Target, a Paracoccaceae protein annotated as required for attachment to host cells (possibly a single domain): MLLSKGMRVLVADETRAFLLETEGTADAPMLRVLGECRAAPEVEFSDKPGREGDRATGHGTAFEQGDPERVGQERFARDLVAFLGTHAGEARLVLVAPPRMLAALRAVLPEALCDRIVAQLDKTLTGHPLPEVAQVLAAALDPV

Starting binder, a 69-residue minibinder: SLYERHLENRRIRRRLWREYKRLKKFVDEDYVDVEVNGIKYRVYKAHNRKHPSLWIELPNGVIKYYRVN

Co-folded model of the target and the binder:
């Protein structure tokens, strides 16, 4: 599949995401920013000041609650799905994010969005210039 | 890609789904690695769907959505 004009690309990590739109040609792909979404502040890391002995034994923290970072990622994933529902229109979608963030997204994506998602890339590109992101997308979506 | 062409075959997607169901109980991860015709795929179940569906990671790292049937 080739990177085509008018696709929308969500580039995310655990704390922020950019919704991009593809412009230009496959030989000279260009991206512009349509919007940004940021994760809510991390309240779960400070939710237990450690009053109980959960730090002393560790047994309480090994329970169903699991990793607070995972809970935050799941929450952010729901926010991103809502953001996509509001801002992605009817465009075909590409998701680009770290593996755990992609897994969190896959768990909460509604079927209507899944049908429009033509690719996912397990890469962290939120800190990269847009021309570099465009080149990575072009290479990944149409490898020789 | 050649991987995408391979997965256009419904028999391949059905085989990946059968292997996922058989093997998932032996792993803690939310995926199963399955090799078909020399190509290794990483297979995730797409939950809460009317029809059996998968997210399949291709050897080049691209993950795509497929209905099994």
């Amino acid at each position: 599949m080739l990177l085509s004009k008018g696709m929308r690309v969500l580039v995310a990590d655990e704390t922020r995401a950019f919704l991009l739109e593809t412009e230009g040609t496959a030989d000279a792909p260009m991206l512009r920013v349509l919007g940004e979404c940021r994760a809510a502040p991390e309240v779960e890391f400070s939710d237990k000041p450690g009053r109980e002995g959960d730090r002393a034994t560790g047994h309480g923290t090994a329970f169903e609650q699991g990793d607070p970072e995972r809970v935050g990622q799941e929450r952010f994933a729901r926010d991103l799905v809502a953001f996509l529902g509001t801002h992605a229109g009817e465009a075909r979608l590409v998701l680009v994010a770290p593996p755990r963030m992609l897994a969190a997204l896959r768990a909460v994506l509604p079927e209507a969005l899944c049908d429009r998602i033509v690719a996912q890339l397990d890469k962290t590109l939120t800190g990269h210039p847009l021309p570099e992101v465009a080149q990575v997308l072009a290479a990944a979506l149409d490898p020789v | 890609s050649l991987y995408e062409r391979h997965l256009e075959n419904r028999r391949i997607r059905r085989r990946l789904w059968r292997e996922y169901k058989r093997l998932k109980k032996f792993v803690d991860e939310d995926y199963v690695d399955v090799e078909v015709n020399g190509i290794k795929y990483r297979v995730y179940k797409a939950h809460n769907r009317k029809h059996p569906s998968l997210w399949i990671e291709l050897p080049n790292g691209v993950i795509k959505y497929y209905r099994v049937n």

The target site combines a strand, Ala119 to Asp122, with helical residues including Arg106, Glu111, Cys114 and Asp115, and nearby loops. All structures here are computed, so every effect on binding is a prediction and none is a measurement. The starting binder, which has no reliably modelled placement on the target, is the current lead as the steps begin.

## Step 1

Q: Imagine the current lead with I12V. How does its affinity compare?

A: Predicted affinity is roughly unchanged. Shortening this side chain in the binder's second helix leaves the docking uncertain.

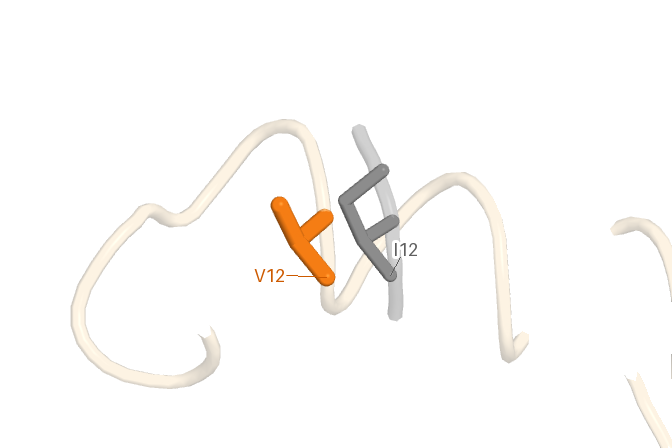
I12V, with no target residue close enough to draw; close-ups show old side chains in gray, new ones in orange and target residues in blue. These views use one predicted model apiece and draw its polar contacts as dashes; some don't hold up in repeat predictions, and the text doesn't count them.

## Step 2

Q: Does V34I improve binding?

A: No, predicted binding is on a par. The binder's first strand gains a methyl group, but no dependable pose emerges.

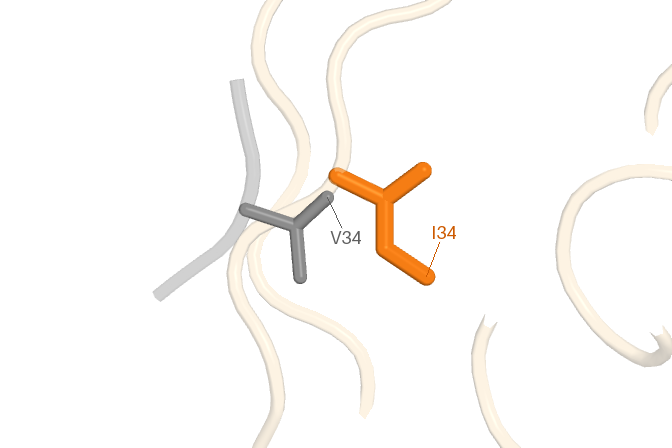
V34I, with no target residue near enough to show.

## Step 3

Q: Is the S1N variant predicted to bind better?

A: No, it is predicted to be comparable. Exchanging polar residues at the binder's N-terminus leaves its placement unresolved.

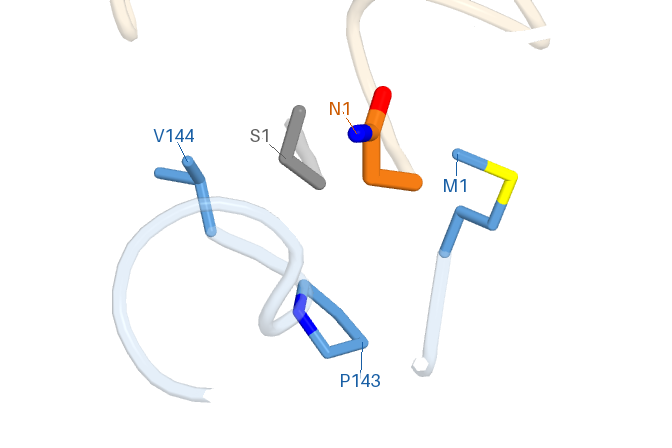
S1N with target Met1, Pro143 and Val144.

## Step 4

Q: How does affinity compare with I63Q?

A: Modelled affinity is about the same. A polar amide replaces a hydrophobic side chain in the binder's fourth strand, and neither version docks convincingly.

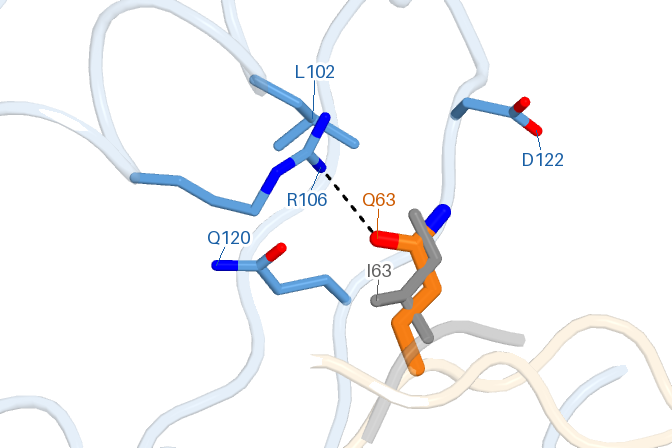
I63Q with target Leu102, Arg106, Gln120 and Asp122.

## Step 5

Q: Do E57Y and I63D together improve binding?

A: No, predicted binding declines. The binder's third strand loses a negative charge and its fourth gains one. With no trustworthy pose before or after, contacts cannot explain the drop.

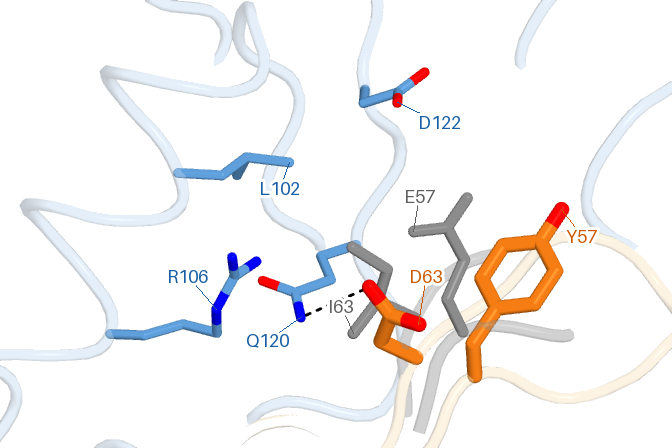
I63D and E57Y with target Leu102, Arg106, Gln120 and Asp122.

## Step 6

Q: Is the variant with H51R and E57K the better binder?

A: Yes, it is predicted to be far better, and it becomes the current lead. A defined pose appears, with binder Lys57 forming a salt bridge to target Asp122, which the old glutamate would probably repel. Binder Arg51, in a loop, makes no consistent contact. The charge reversal is a plausible cause, but this step cannot separate the two replacements.

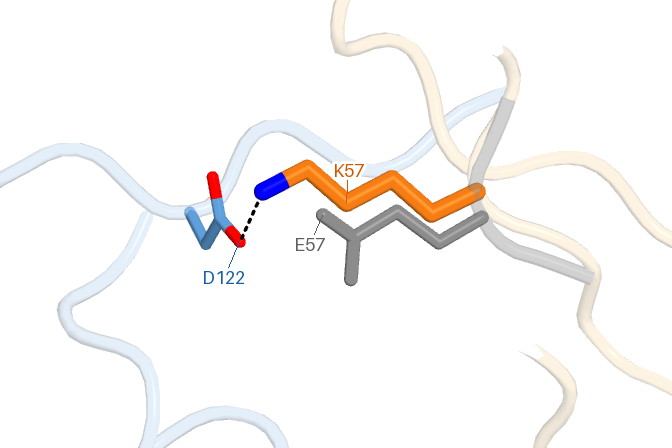
E57K with target Asp122.

## Step 7

Q: Imagine adding R15E and I63M. How does affinity compare?

A: Predicted affinity is much lower. Helical position 15 of the binder has no lasting contact either way. Binder Met63 keeps isoleucine's packing and backbone hydrogen bond with target Gln120, and also reaches target Arg106. However, salt bridges from binder Asp30 to that arginine and from binder Arg49 to target Asp115 disappear. Either replacement could be responsible.

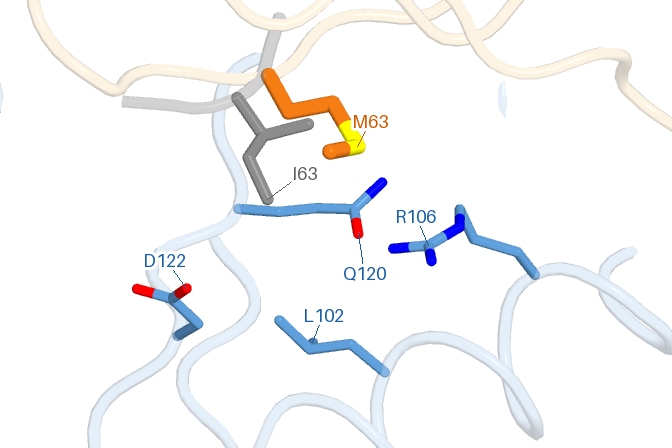
I63M with target Leu102, Arg106, Gln120 and Asp122.

## Step 8

Q: Does K57G improve binding?

A: No, predicted binding declines. Glycine cannot keep the salt bridge to target Asp122, which suggests that the binder's lysine contributes in its own right, beyond removing an acid.

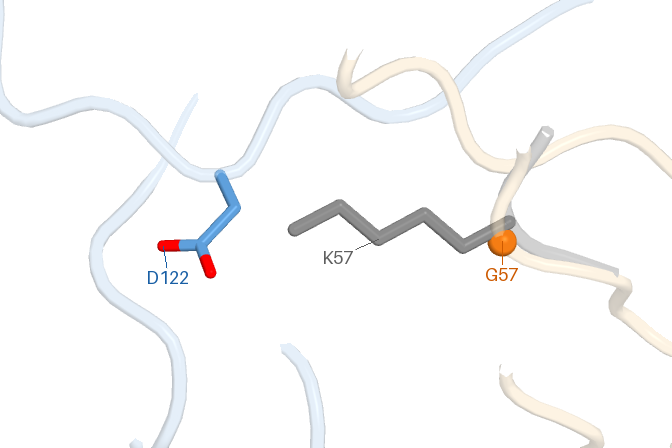
K57G with target Asp122.

## Step 9

Q: Is the A46G variant the better binder?

A: Yes, it is predicted to be better, and it becomes the current lead, retaining Arg51 and Lys57. Neither residue at position 46, in the binder's second strand, holds a contact with the target.

Elsewhere, binder His47 now packs against target Glu111, binder Arg51 forms a salt bridge with that glutamate, and binder Lys64 hydrogen-bonds to the backbone of target Val118. Binder Arg49 gives up its contacts with target Glu111 and Asp115. Glycine's flexibility may let its neighbours settle more favorably.

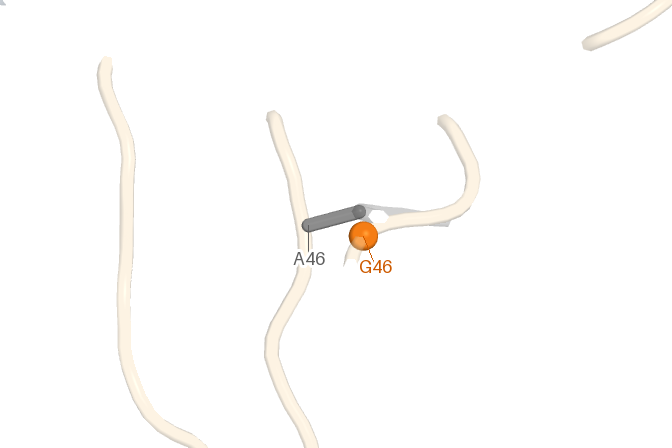
A46G, with no target residue close enough to draw.

## Step 10

Q: How does affinity compare with R51Y and Y65D?

A: Predicted affinity is lower. Binder Tyr51 cannot maintain the salt bridge to target Glu111. In the binder's fourth strand, Tyr65 lies against target Cys114 and Asp115, whereas aspartate only grazes target Ile117 and Val118. Both replacements make the binder more negative near an acidic patch, so both may contribute.

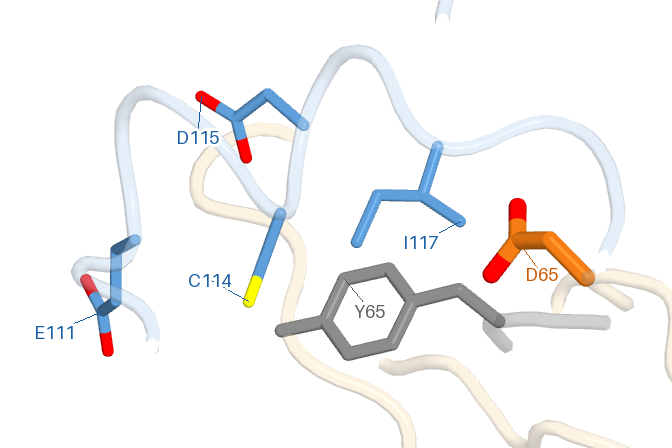
Y65D with target Glu111, Cys114, Asp115 and Ile117.

## Step 11

Q: Does Y44S improve binding?

A: No, predicted binding declines sharply. Tyr44, in the binder's second strand, rests against target Arg106, which serine hardly reaches. The contacts of binder His47 and Arg51 with the side chain of target Glu111 also go. The ring probably gives the arginine a broad surface to lie on.

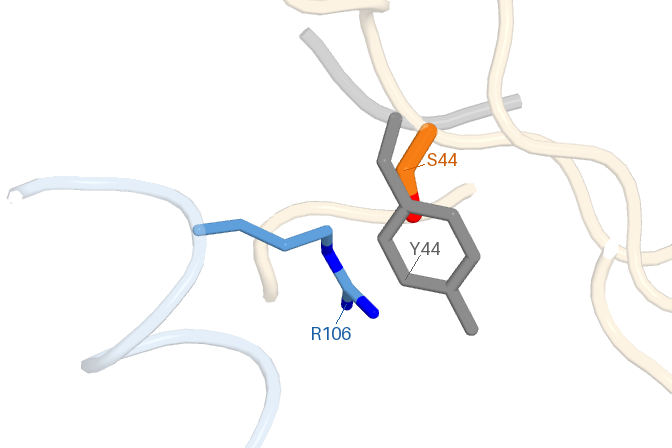
Y44S with target Arg106.

## Step 12

Q: Is the variant with H47M and I63F the better binder?

A: No, it is predicted to be far worse, and its docking becomes unreliable. In the current lead, binder His47 hydrogen-bonds to the backbone of target Leu109 and Glu111, while binder Ile63 pairs with target Gln120. Methionine's side chain cannot donate those bonds and phenylalanine may crowd the strands, but their effects are not separated.

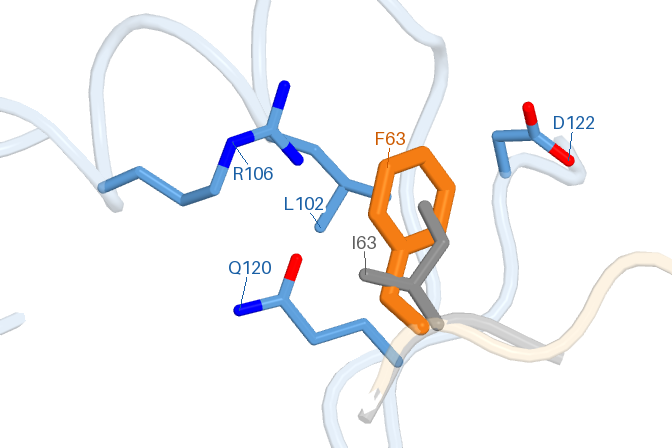
I63F with target Leu102, Arg106, Gln120 and Asp122.

## Step 13

Q: Imagine Y44W together with Y65M. How does affinity compare?

A: Modelled affinity is much lower, with no convincing pose. The binder gives up both tyrosines, one against target Arg106 and the other against target Cys114 and Asp115. Tryptophan may be too bulky, or methionine a poor substitute for a flat ring.

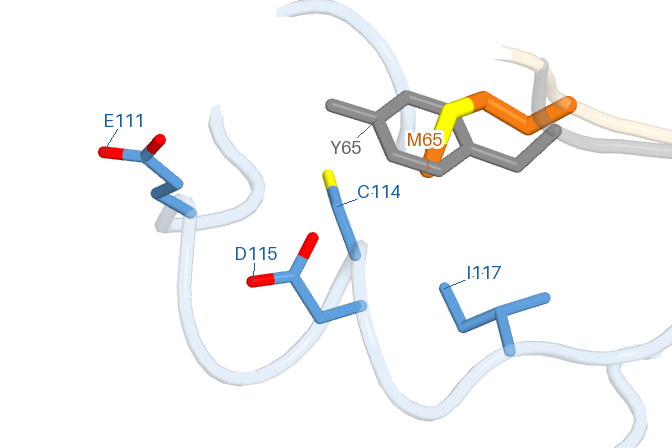
Y65M with target Glu111, Cys114, Asp115 and Ile117.

## Step 14

Q: Does G61Y improve binding?

A: No, predicted binding falls steeply and the placement becomes uncertain. Gly61, in the binder's fourth strand, only brushes target Gln120, Leu121 and Asp122. Such light contact does not explain the loss, but glycine may allow a backbone shape that tyrosine resists.

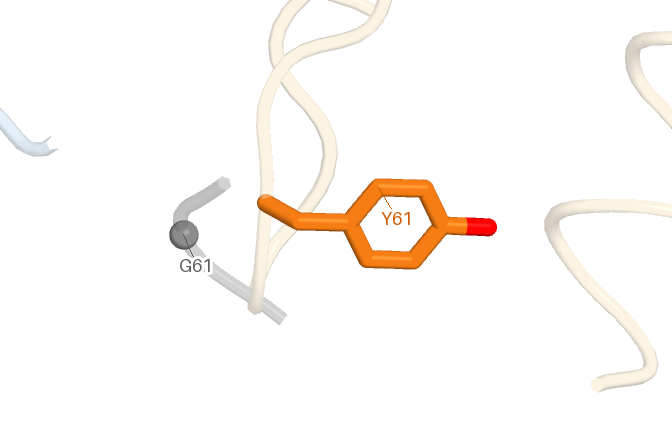
G61Y laid onto the earlier design's pose, with no target residue close enough to draw.

## Step 15

Q: Is the variant with R51E and W55F the better binder?

A: No, it is predicted to be far worse. Binder Glu51 loses the salt bridge to target Glu111 and may repel it. Trp55, in the binder's third strand, packs against target Arg106, Cys114, Ile117 and Gln120, while the smaller phenylalanine misses Ile117. Charge, ring size or both could account for the result.

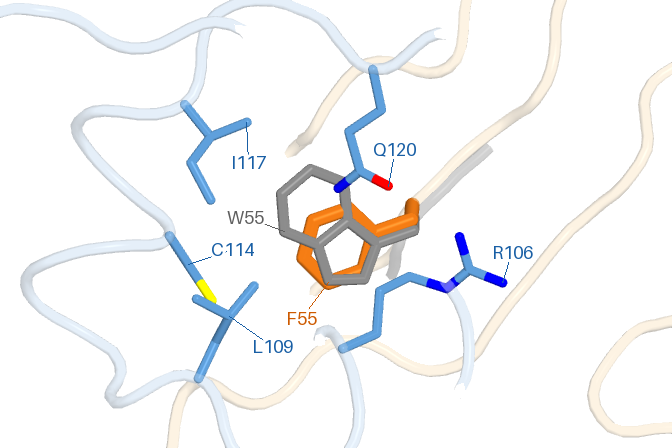
W55F with target Arg106, Leu109, Cys114, Ile117 and Gln120.

## Step 16

Q: How does affinity compare with I63L?

A: Predicted affinity is much lower, and no dependable pose remains. Leucine matches isoleucine in size but branches farther from the backbone. Isoleucine's shape favors strands, so it may help hold the binder's backbone and side chain against target Gln120.

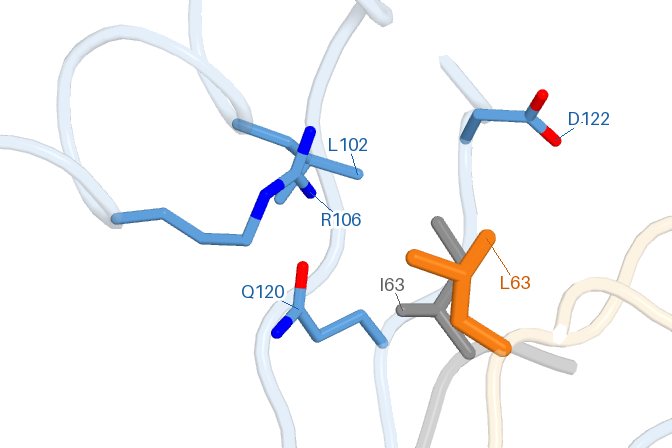
I63L with target Leu102, Arg106, Gln120 and Asp122.

## Step 17

Q: Does Y65L improve binding?

A: No, predicted binding declines. Binder Leu65 keeps tyrosine's contact with target Cys114 but loses Asp115. Binder Arg49 takes over the salt bridge to target Glu111 from Arg51, and the binder's hydrogen bond to target Val118 is lost. Hydrophobicity alone seems insufficient without the ring's reach.

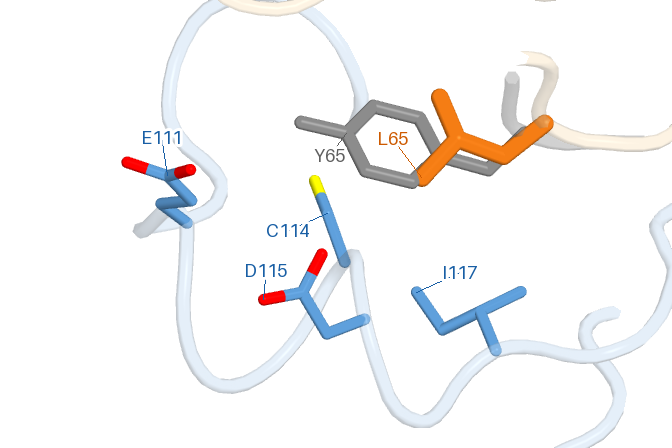
Y65L with target Glu111, Cys114, Asp115 and Ile117.

## Step 18

Q: Is the variant with V62F and K64R the better binder?

A: No, it is predicted to be far worse, although both fourth-strand residues gain contacts. Binder Phe62 still meets target Leu121 and adds Ala140 and Leu141. Binder Arg64 keeps the hydrogen bond to target Val118 and adds packing against Ala119. Binder Arg51 loses its salt bridge to target Glu111, but the contacts do not clearly explain so large a drop.

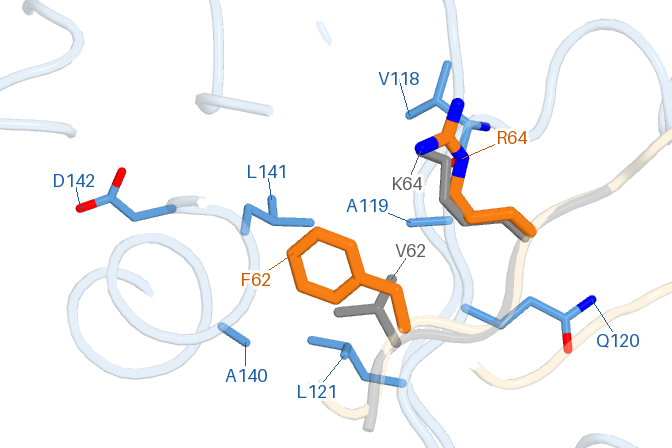
V62F and K64R with target Val118, Ala119, Gln120, Leu121, Ala140, Leu141 and Asp142.

## What this target wants

The best design overall comes from step 9 and carries A46G, H51R and E57K. It has a confidently modelled interface and is predicted to bind far better than the starting binder.

Final sequence: SLYERHLENRRIRRRLWREYKRLKKFVDEDYVDVEVNGIKYRVYKGHNRKRPSLWIKLPNGVIKYYRVN

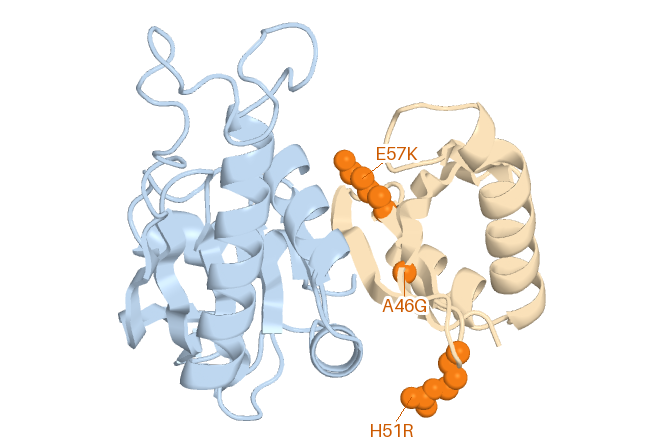
The final complex, with the target in pale blue, the binder in pale orange and side chains that differ from the start as orange spheres.

The predictions favor a binder strand laid along target Val118 to Leu121, with Val62, Ile63 and Lys64 making the contacts and glycine kept at 61. They favor positive charges facing the target's acids: binder Lys57 for Asp122, Arg51 for Glu111, and Arg67 for Glu111 and Asp115. Binder Asp30 supplies the opposite charge for target Arg106.

Aromatic rings cover the rest, with binder Tyr44 and Trp55 against target Arg106, and binder Trp55 and Tyr65 against target Cys114. Binder His47 offers hydrogen bonds to the target's backbone, apparently helped by glycine at 46. The evidence is clearest at binder positions 44, 46, 57, 61, 63 and 65, where single replacements change the predicted binding.

The predictions argue against removing the positive charges that face the target's acids, trading the interface tyrosines for smaller residues, or enlarging Gly61. They also disfavor added bulk along the paired strand, where even exchanging isoleucine for leucine is costly.